The target is uridine kinase from Actinomycetes.

Target sequence: MIHVDDFLNPPEIRHRRGRQSPEGFWLDSYDYDALERHVLDPLTPGGTREYRLRRDSDAYLHAADGAIVLVEGLFLHRDELAERWDYSIFLDAPFEETARRMNLRDGTNADPDHPSMNRYVGGQRLYFAAAKPWIRADCVIDNSDPGMPRIHS

Starting binder sequence: MLSEEELEELKSLIMKDPFYQPINVTVAIIFNGRKLSKKELDEILKELLEEVVEEVREYYKENFS

Here is the predicted structure of the unmutated complex.
């Protein structure tokens, strides 16, 4: 599985719009050119099938013909990437729940409207407005209750 | 066509970390040269995903209730 977080831009790029910038999170977090060049392009028909797991890895992995590759992360329904996926699944939860999970994992503020959350929550709101991932995904899963996920009809 | 072994691998990968992330995550799939129609994919993968959500519910009930 490929994780978009392994394609994170360095801090001098990620924070160039300010440390709390929603636009910085949405636009500058990941090296999408590296993801396309080192993962997606090799895996197109006629591609090399030699891909990287990480932005900075100097080692390639080989995907056998017909191998199934998963990419997991945020912002994958952006316009530049939306047509690259054969199938996509969006796990939907309200910011009250995702901020609670982040508080439990990282000790951040559990209130999604707190100013310290502007980058994280605001960046995802910009993404939702631009890309509407619940429309673009082939399947939407309601993940609001961690004990009761369900496919959205 | 996707084999039974391939479907079990997909299920195992999807049900792990994605359901517990502190973000609204996407799981995206590339079939690397397989010729499957969107209709076939939708039928096969929605059935798989019903199994996935049921297994996540069962895991949560057994480990966190």
């Amino acid at each position: 599985m490929i994780h978009v977080d392994d394609f994170l831009n360095p801090p001098e790029i990620r924070h160039r719009r300010g440390r709390q910038s929603p636009e910085g999170f949405w636009l500058d977090s990941y090296d999408y050119d590296a993801l396309e060049r080192h993962v997606l392009d090799p895996l197109t028909p006629g591609g090399t099938r030699e891909y990287r797991l990480r932005r900075d890895s100097d080692a390639y992995l080989h995907a056998a013909d017909g191998a199934i590759v998963l990419v997991e992360g945020l912002f994958l329904h952006r316009d530049e990437l939306a047509e690259r996926w054969d199938y996509s699944i969006f796990l939907d939860a309200p910011f009250e729940e995702t901020a609670r999970r982040m508080n439990l994992r990282d000790g951040t503020n559990a209130d999604p409207d707190h100013p310290s959350m502007n980058r994280y929550v605001g960046g995802q709101r910009l993404y939702f407005a631009a890309a509407k991932p619940w429309i673009r995904a082939d399947c939407v899963i309601d993940n609001s209750d961690p004990g009761m996920p369900r496919i959205h009809s | 066509m996707l084999s039974e072994e391939e479907l079990e691998e997909l299920k195992s990968l999807i049900m792990k970390d994605p359901f517990y992330q502190p973000i609204n995550v996407t799981v995206a799939i590339i079939f690397n040269g397989r010729k499957l129609s969107k209709k076939e994919l939708d039928e096969i993968l929605k059935e798989l995903l019903e199994e996935v959500v049921e297994e996540v519910r069962e895991y949560y009930k057994e480990n966190f209730s």

All structures and binding effects here are predictions from modelled interfaces, not measurements.

Does p.Tyr20Glu + p.Val27Phe + p.Ile29His compromise predicted binding relative to the starting binder, our baseline? Binder Tyr20 grazes target Arg101. Its strand residues Val27 and Ile29 rest against target Leu70 and form backbone hydrogen bonds with the target's Ile89 and Asp86/Tyr87, respectively.

Yes, the prediction worsens. Glu20 finds no lasting partner, Phe27 and His29 move toward target His77 and Trp85, and those backbone bonds vanish. Disturbed strand pairing is a plausible cause.

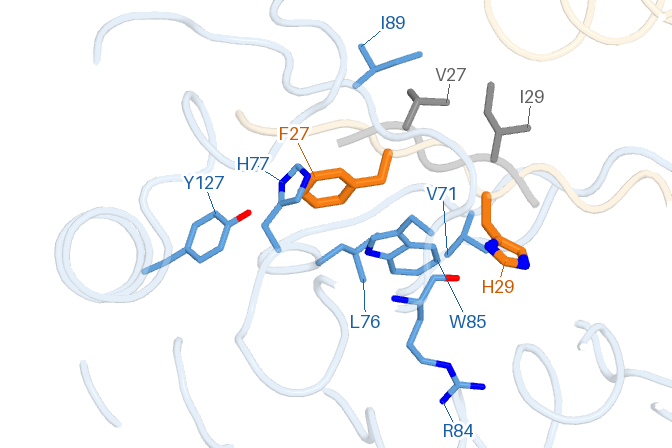
Binder swaps p.Ile29His and p.Val27Phe near target His77, Trp85 and Ile89, with old side chains gray, new ones orange and target residues blue. Throughout, dashed lines are the polar contacts of just the one model drawn; some don't hold up in repeat predictions, and the text doesn't count them.

I'm curious whether p.Leu10Pro + p.Lys46Met + p.Glu50Gln leaves the target bound more firmly in the model. Binder Leu10 lies against target Ile68 and Leu70, Lys46 skims target Asp138, and Glu50 meets target Ile151.

No, far less firmly. The binder shifts, Pro10 only brushes target Asp5 and Tyr120, and Met46 and Gln50 hold no steady contacts. Proline, lacking a backbone NH, may disrupt the first helix, though its effect is not isolated.

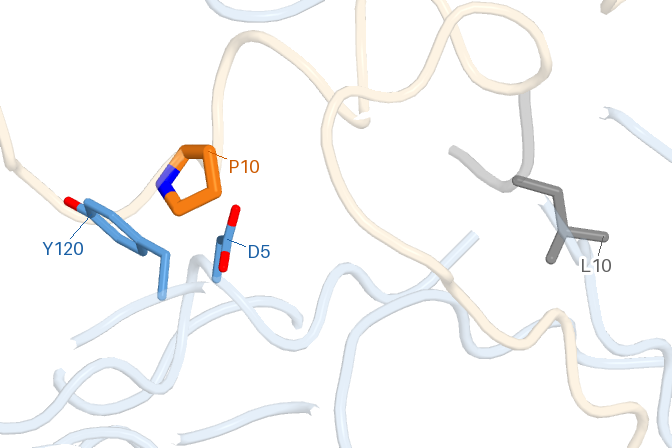
The p.Leu10Pro swap near target Asp5 and Tyr120, with the old binder overlaid on the new pose.

Does the p.Ile30Leu + p.Asn32Ile + p.Leu45Met variant still hold onto the target as well? Binder Ile30 contacts target Leu43 and Trp85, Asn32 hydrogen-bonds to the backbone of target Ala64 and Gly66, and Leu45 leans on target Tyr87.

Yes, and it is predicted to hold even better, becoming the baseline. Leu30 and Met45 keep the same partners. Ile32 nestles against target Leu43, Arg49, Ala63 and Ala67, adding backbone pairing with Ala67. A better-anchored strand end could help, but the swaps share the credit.

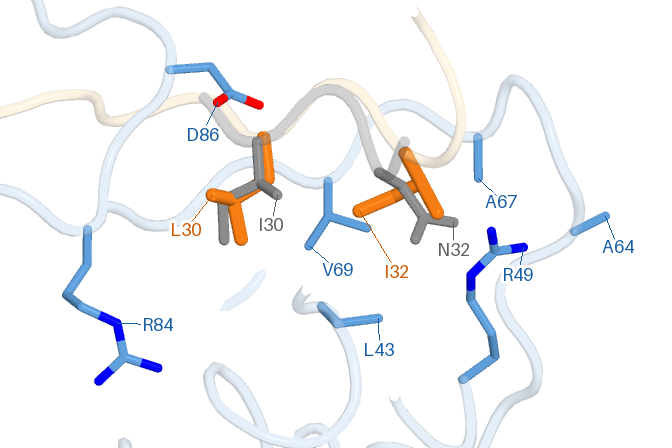
Swaps p.Asn32Ile and p.Ile30Leu beside target Leu43, Arg49 and Ala67.

Does p.Gln21Met + p.Ile23Leu + p.Asp42Arg compromise binding? The backbone of binder Gln21 bonds to target Arg101, Ile23 touches target Leu74, and Asp42 sits near the like-charged target Asp138.

No, it roughly matches the baseline in prediction and is not kept. Met21 retains the bond, which needs no particular side chain, and Leu23 adds target Met102. Arg42 removes the like-charge pairing but gains no steady partner.

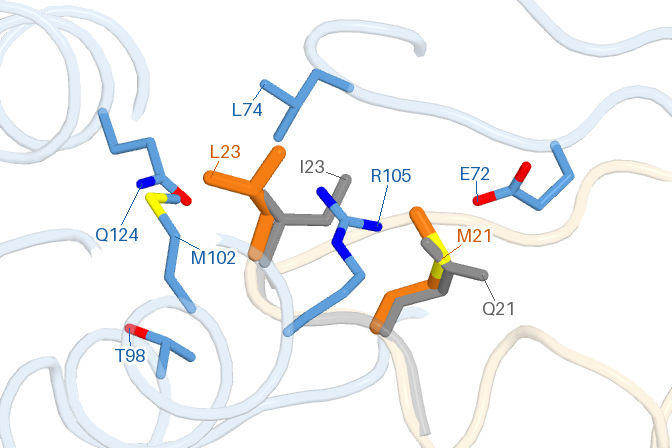
Swaps p.Ile23Leu and p.Gln21Met near target Leu74, Met102 and Arg105.

Would p.Met45Arg leave the target bound more firmly? Binder Met45, in the second helix, rests on the ring of target Tyr87.

No, less firmly, according to the model. Arg45 leaves the ring and hydrogen-bonds to the backbone of target His152. That polar link apparently cannot replace the hydrophobic cover that leucine and methionine both provide.

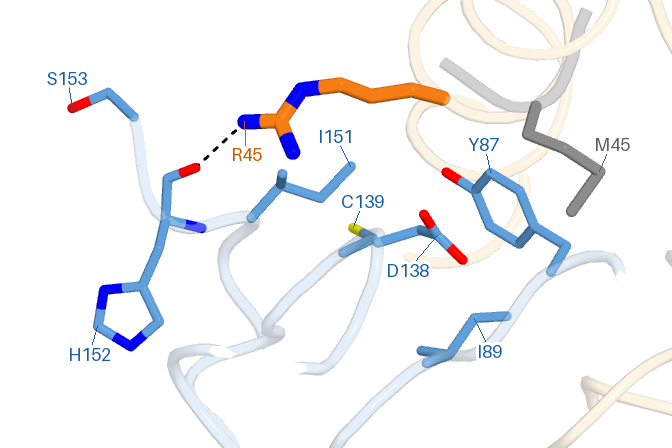
The p.Met45Arg swap near target Tyr87 and His152.

Does the p.Ile29Arg + p.Arg34Asn + p.Val56Ala variant hold on as well as the baseline? Binder Ile29 contacts target Leu70 and Tyr87, Arg34 bonds to the backbone of target Gly66, and Val56 touches target Pro149.

No, its predicted hold is much weaker. Arg29 keeps the strand pairing but trades target Tyr87 for Ile68, Asn34 disengages, and Ala56 scarcely reaches Pro149. A charge among hydrophobic residues and thinner helix packing may both contribute.

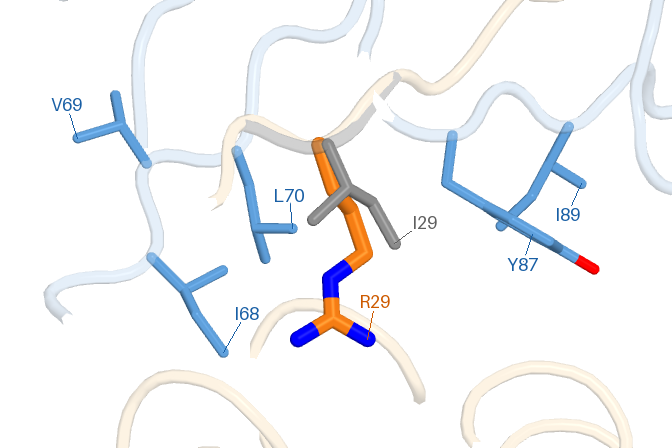
The p.Ile29Arg swap among target Ile68, Leu70 and Tyr87.

Does p.Arg34Gln alone compromise binding, given that binder Arg34 reaches from a loop to target Gly66?

No, the computed result is about the same, and the baseline stays. Gln34 makes no lasting contact, so the Gly66 bond seems dispensable. This suggests the previous loss came mainly from positions 29 or 56.

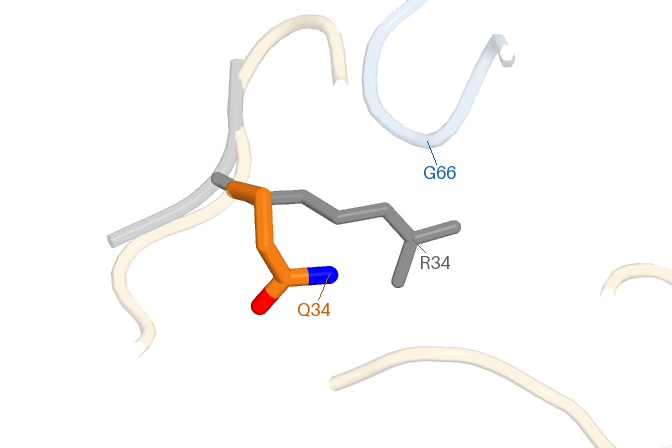
The p.Arg34Gln swap beside target Gly66.

I'd like to know whether p.Ile23Met + p.Ile32Asn + p.Val53Ile tightens binding. Binder Ile23 touches target Leu74, Ile32 sits by target Leu43 and Ala67, and Val53 meets target Ile141 and Pro149.

No, predicted binding is about as firm, so the baseline stands. Met23 adds target Phe25, Met102, Tyr120 and Gln124, Ile53 adds target Arg150 and Ile151, and Asn32 hydrogen-bonds to target Arg49. Either gains and losses cancel, or position 32 accepts both residues.

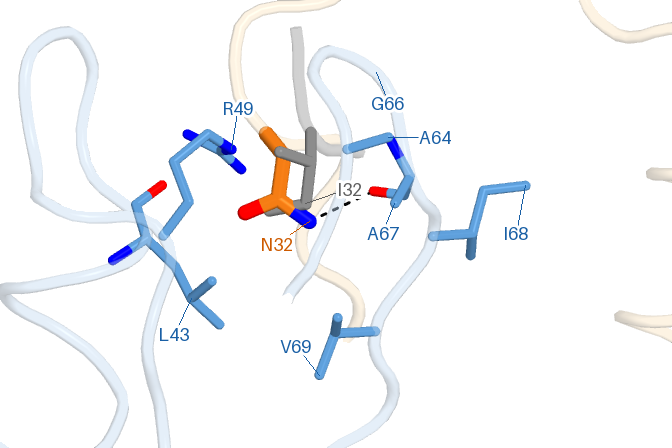
The p.Ile32Asn swap near target Leu43, Arg49 and Ala67.

Does the p.Ile23Trp variant hold on as well, when it replaces a binder loop residue that touches only target Leu74?

Yes, just as well in the model, and it is not adopted. Trp23 also reaches target Phe25 and Met102. There is evidently room here, but extra hydrophobic contact seems to earn little.

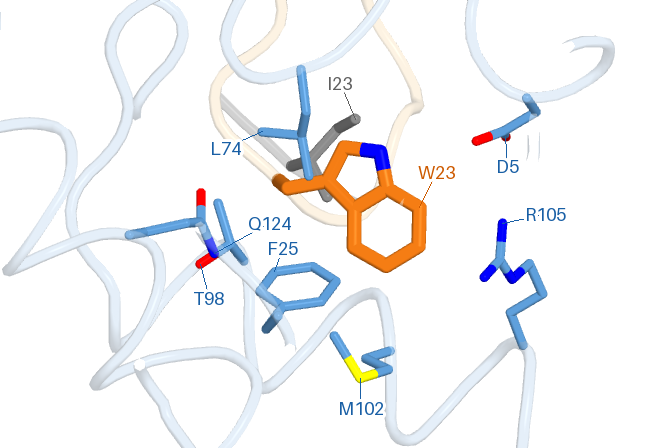
The p.Ile23Trp swap among target Phe25, Leu74 and Met102.

Does p.Phe19Asn + p.Asn24Gly + p.Leu30Lys compromise binding? Binder Phe19 covers target Leu91, Ile141 and Pro149. Asn24 touches target Phe90 and Phe128 and bonds to the backbone of target Leu91 and Ala93, while Leu30 contacts target Leu43 and Trp85.

Yes, predicted binding suffers. Asn19 loses its grip, Gly24 has no side chain for those bonds, and Lys30 leaves Leu43 and forms a salt bridge with target Asp86. The bridge apparently cannot offset these combined losses.

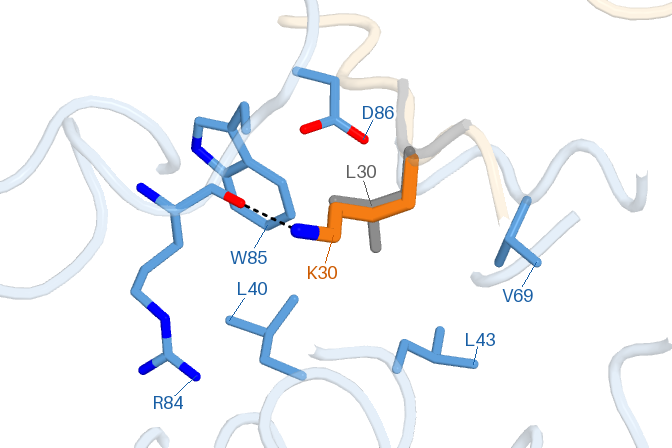
The p.Leu30Lys swap near target Leu43, Trp85 and Asp86.

Might p.Ile29Phe + p.Arg34Glu + p.Asp42Pro bind the target more firmly? Binder Ile29 lies against target Leu70 and Tyr87, Arg34 bonds to target Gly66, and Asp42 neighbours target Asp138.

No, the model has it binding less firmly. Phe29 keeps its partners and adds target Ile89, while Glu34 and Pro42 only graze target Asp65 and Tyr87. The contacts offer no clear explanation, though proline may strain the second helix.

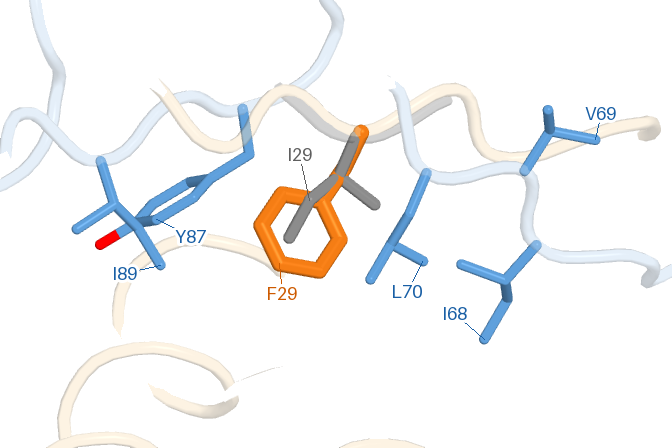
The p.Ile29Phe swap among target Leu70, Tyr87 and Ile89.

Does the p.Asn24Thr + p.Leu41Phe + p.Asp42Glu variant keep its hold? Binder Asn24 bonds to the backbone of target Leu91 and Ala93, Leu41 rests on target Tyr87, and Asp42 lies near target Asp138.

No, it is predicted to hold less well. Thr24 keeps the Ala93 bond but loses target Leu91 and Phe128. Phe41 comes off Tyr87, which Glu42 now touches while still near Asp138. Threonine may be unable to copy the asparagine amide's bonding, though any of the swaps could contribute.

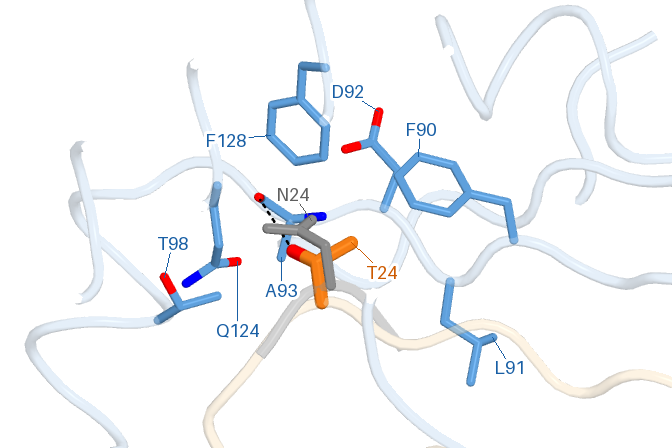
The p.Asn24Thr swap near target Phe90, Leu91, Ala93 and Phe128.

Does p.Leu30Tyr compromise binding? Binder Leu30 sits against target Leu43 and Trp85 and pairs its backbone with target Val69.

No, the prediction matches the baseline, which stays. Tyr30 preserves those contacts and adds a hydrogen bond to the backbone of target Arg84. The ring seems to do leucine's job, with little gained from the hydroxyl.

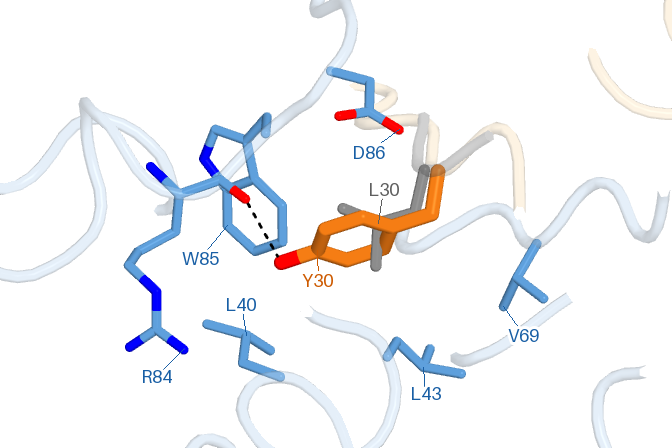
The p.Leu30Tyr swap beside target Leu43, Arg84 and Trp85.

I wonder whether p.Leu30Ala, at that same binder position against target Leu43 and Trp85, leaves the target bound more firmly.

No, less firmly by prediction. Ala30 still pairs with the backbone of target Val69 but reaches neither hydrophobic partner. Strand pairing alone seems insufficient without a side chain large enough to fill this space.

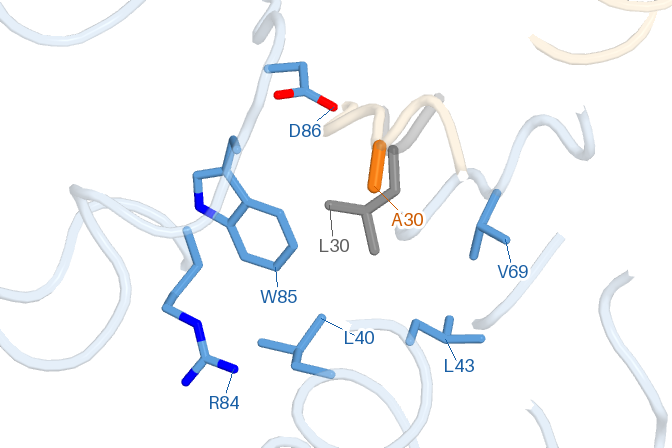
The p.Leu30Ala swap near target Leu43, Val69 and Trp85.

Does the p.Ile23Glu variant hold on as well as before, given that binder Ile23 contacts target Leu74?

Yes, and the model has it holding even better, so it becomes the baseline. Glu23 stays against Leu74 and forms a salt bridge with target Arg105. Charge pairing probably supplies what leucine, methionine and tryptophan could not.

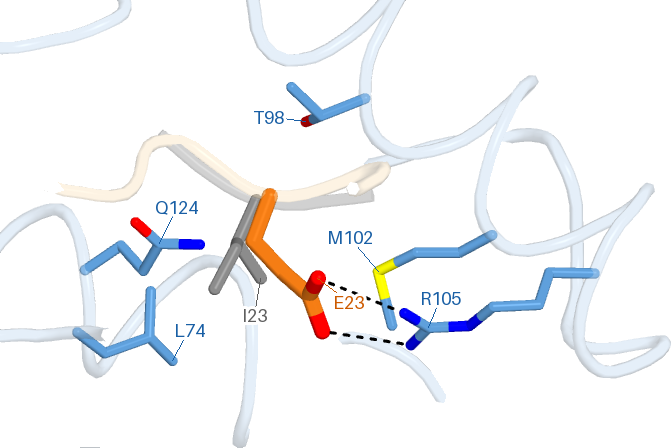
The p.Ile23Glu swap beside target Leu74 and Arg105.

Does p.Ile29Leu + p.Leu30Ile + p.Tyr60Ser compromise binding? Binder Ile29 touches target Leu70 and Tyr87, Leu30 meets target Leu43 and Trp85, and Tyr60 covers target Pro146 and Gly147.

Yes, the computed binding is weaker. Leu29 exchanges target Tyr87 for Ile68, Ile30 keeps its partners, and Ser60 bonds to the Gly147 backbone but loses Pro146. Lost packing at positions 29 and 60 is a likely, though untested, explanation.

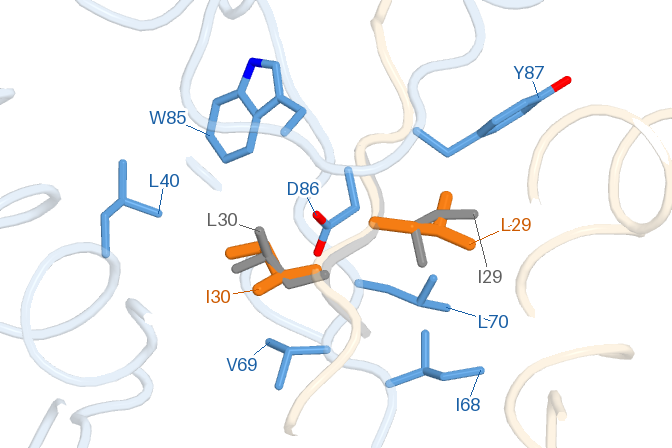
Swaps p.Ile29Leu and p.Leu30Ile near target Ile68, Leu70, Trp85 and Tyr87.

Would p.Val27Ile bind the target more firmly? Binder Val27 contacts target Leu70 and Ile89, pairing with the latter's backbone.

No, just as firmly in the model, leaving the baseline in place. Ile27 makes the same contacts. Both residues are beta-branched and suit a strand, and the added carbon finds no new partner.

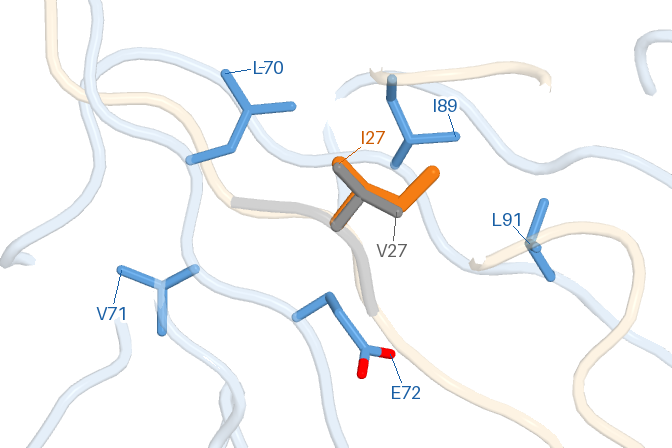
The p.Val27Ile swap beside target Leu70 and Ile89.

Does the p.Val25Ile variant hold on as well? Binder Val25 touches target Gly73 and Leu91 and shares backbone hydrogen bonding with Leu91.

Yes, about equally well by prediction, so the baseline remains. Ile25 adds target Glu72, but binder Pro18 loses that same contact, perhaps making it an even trade.

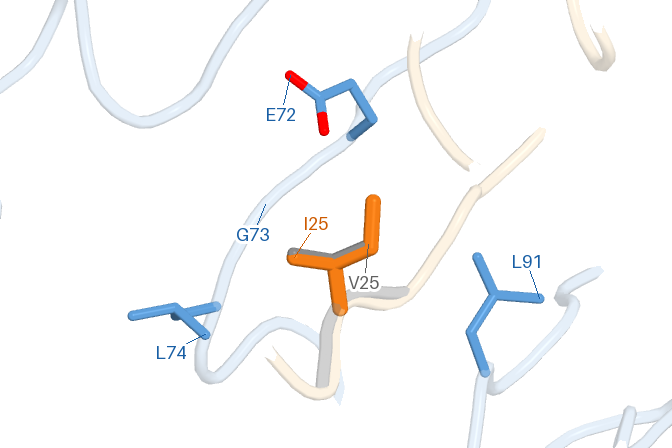
The p.Val25Ile swap near target Glu72, Gly73 and Leu91.

Does p.Leu30Phe compromise the binding, with binder Leu30 currently set against target Leu43 and Trp85?

No, it is predicted to match the baseline and is not kept. Phe30 retains both partners and reaches target Leu40. As with tyrosine, bulk beyond leucine's seems tolerated but unrewarded.

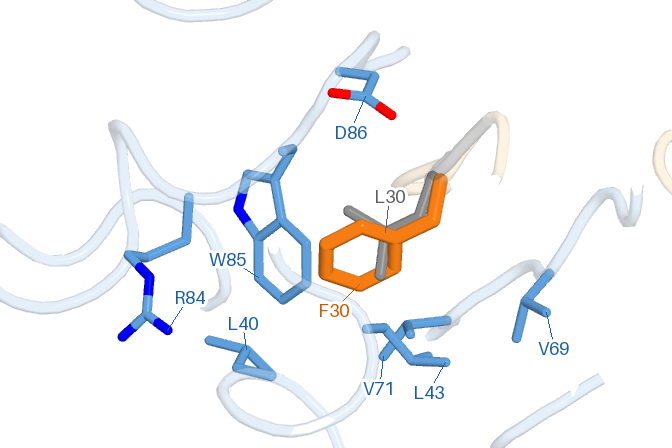
The p.Leu30Phe swap among target Leu40, Leu43 and Trp85.

The best design overall carries p.Ile23Glu + p.Ile30Leu + p.Asn32Ile + p.Leu45Met and is predicted to bind better than the start.

Final binder sequence: MLSEEELEELKSLIMKDPFYQPENVTVAILFIGRKLSKKELDEIMKELLEEVVEEVREYYKENFS

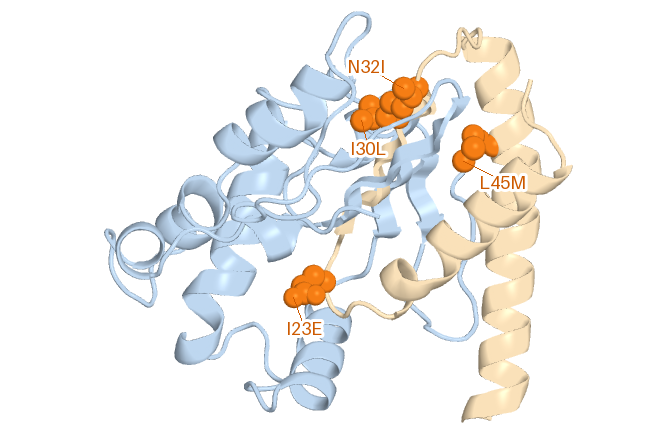
The whole final complex, with the target pale blue, the binder pale orange and side chains that differ from the start as orange spheres.

So what does this target want from a binder? The predictions favor a strand at binder positions 25 to 32, paired backbone to backbone with the target on both sides. They favor valine or isoleucine at 25 and 27, and a sizeable hydrophobic or aromatic residue at 30 against target Leu43 and Trp85. In the preceding loop, the clearest single gain is glutamate at 23, facing target Arg105. Binder position 45 does better with hydrophobic cover for target Tyr87 than with arginine.

Less certainly, since they changed only alongside other swaps, the predictions favor keeping binder Ile29, the hydrogen-bonding Asn24, and the helix contacts made by Leu10, Phe19, Leu41, Val56 and Tyr60. Added bulk at 23 or 30 brings no predicted gain. The changes to avoid are shrinking position 30, putting proline within the helices, breaking the strand pairing, and trading hydrophobic packing for charged side chains.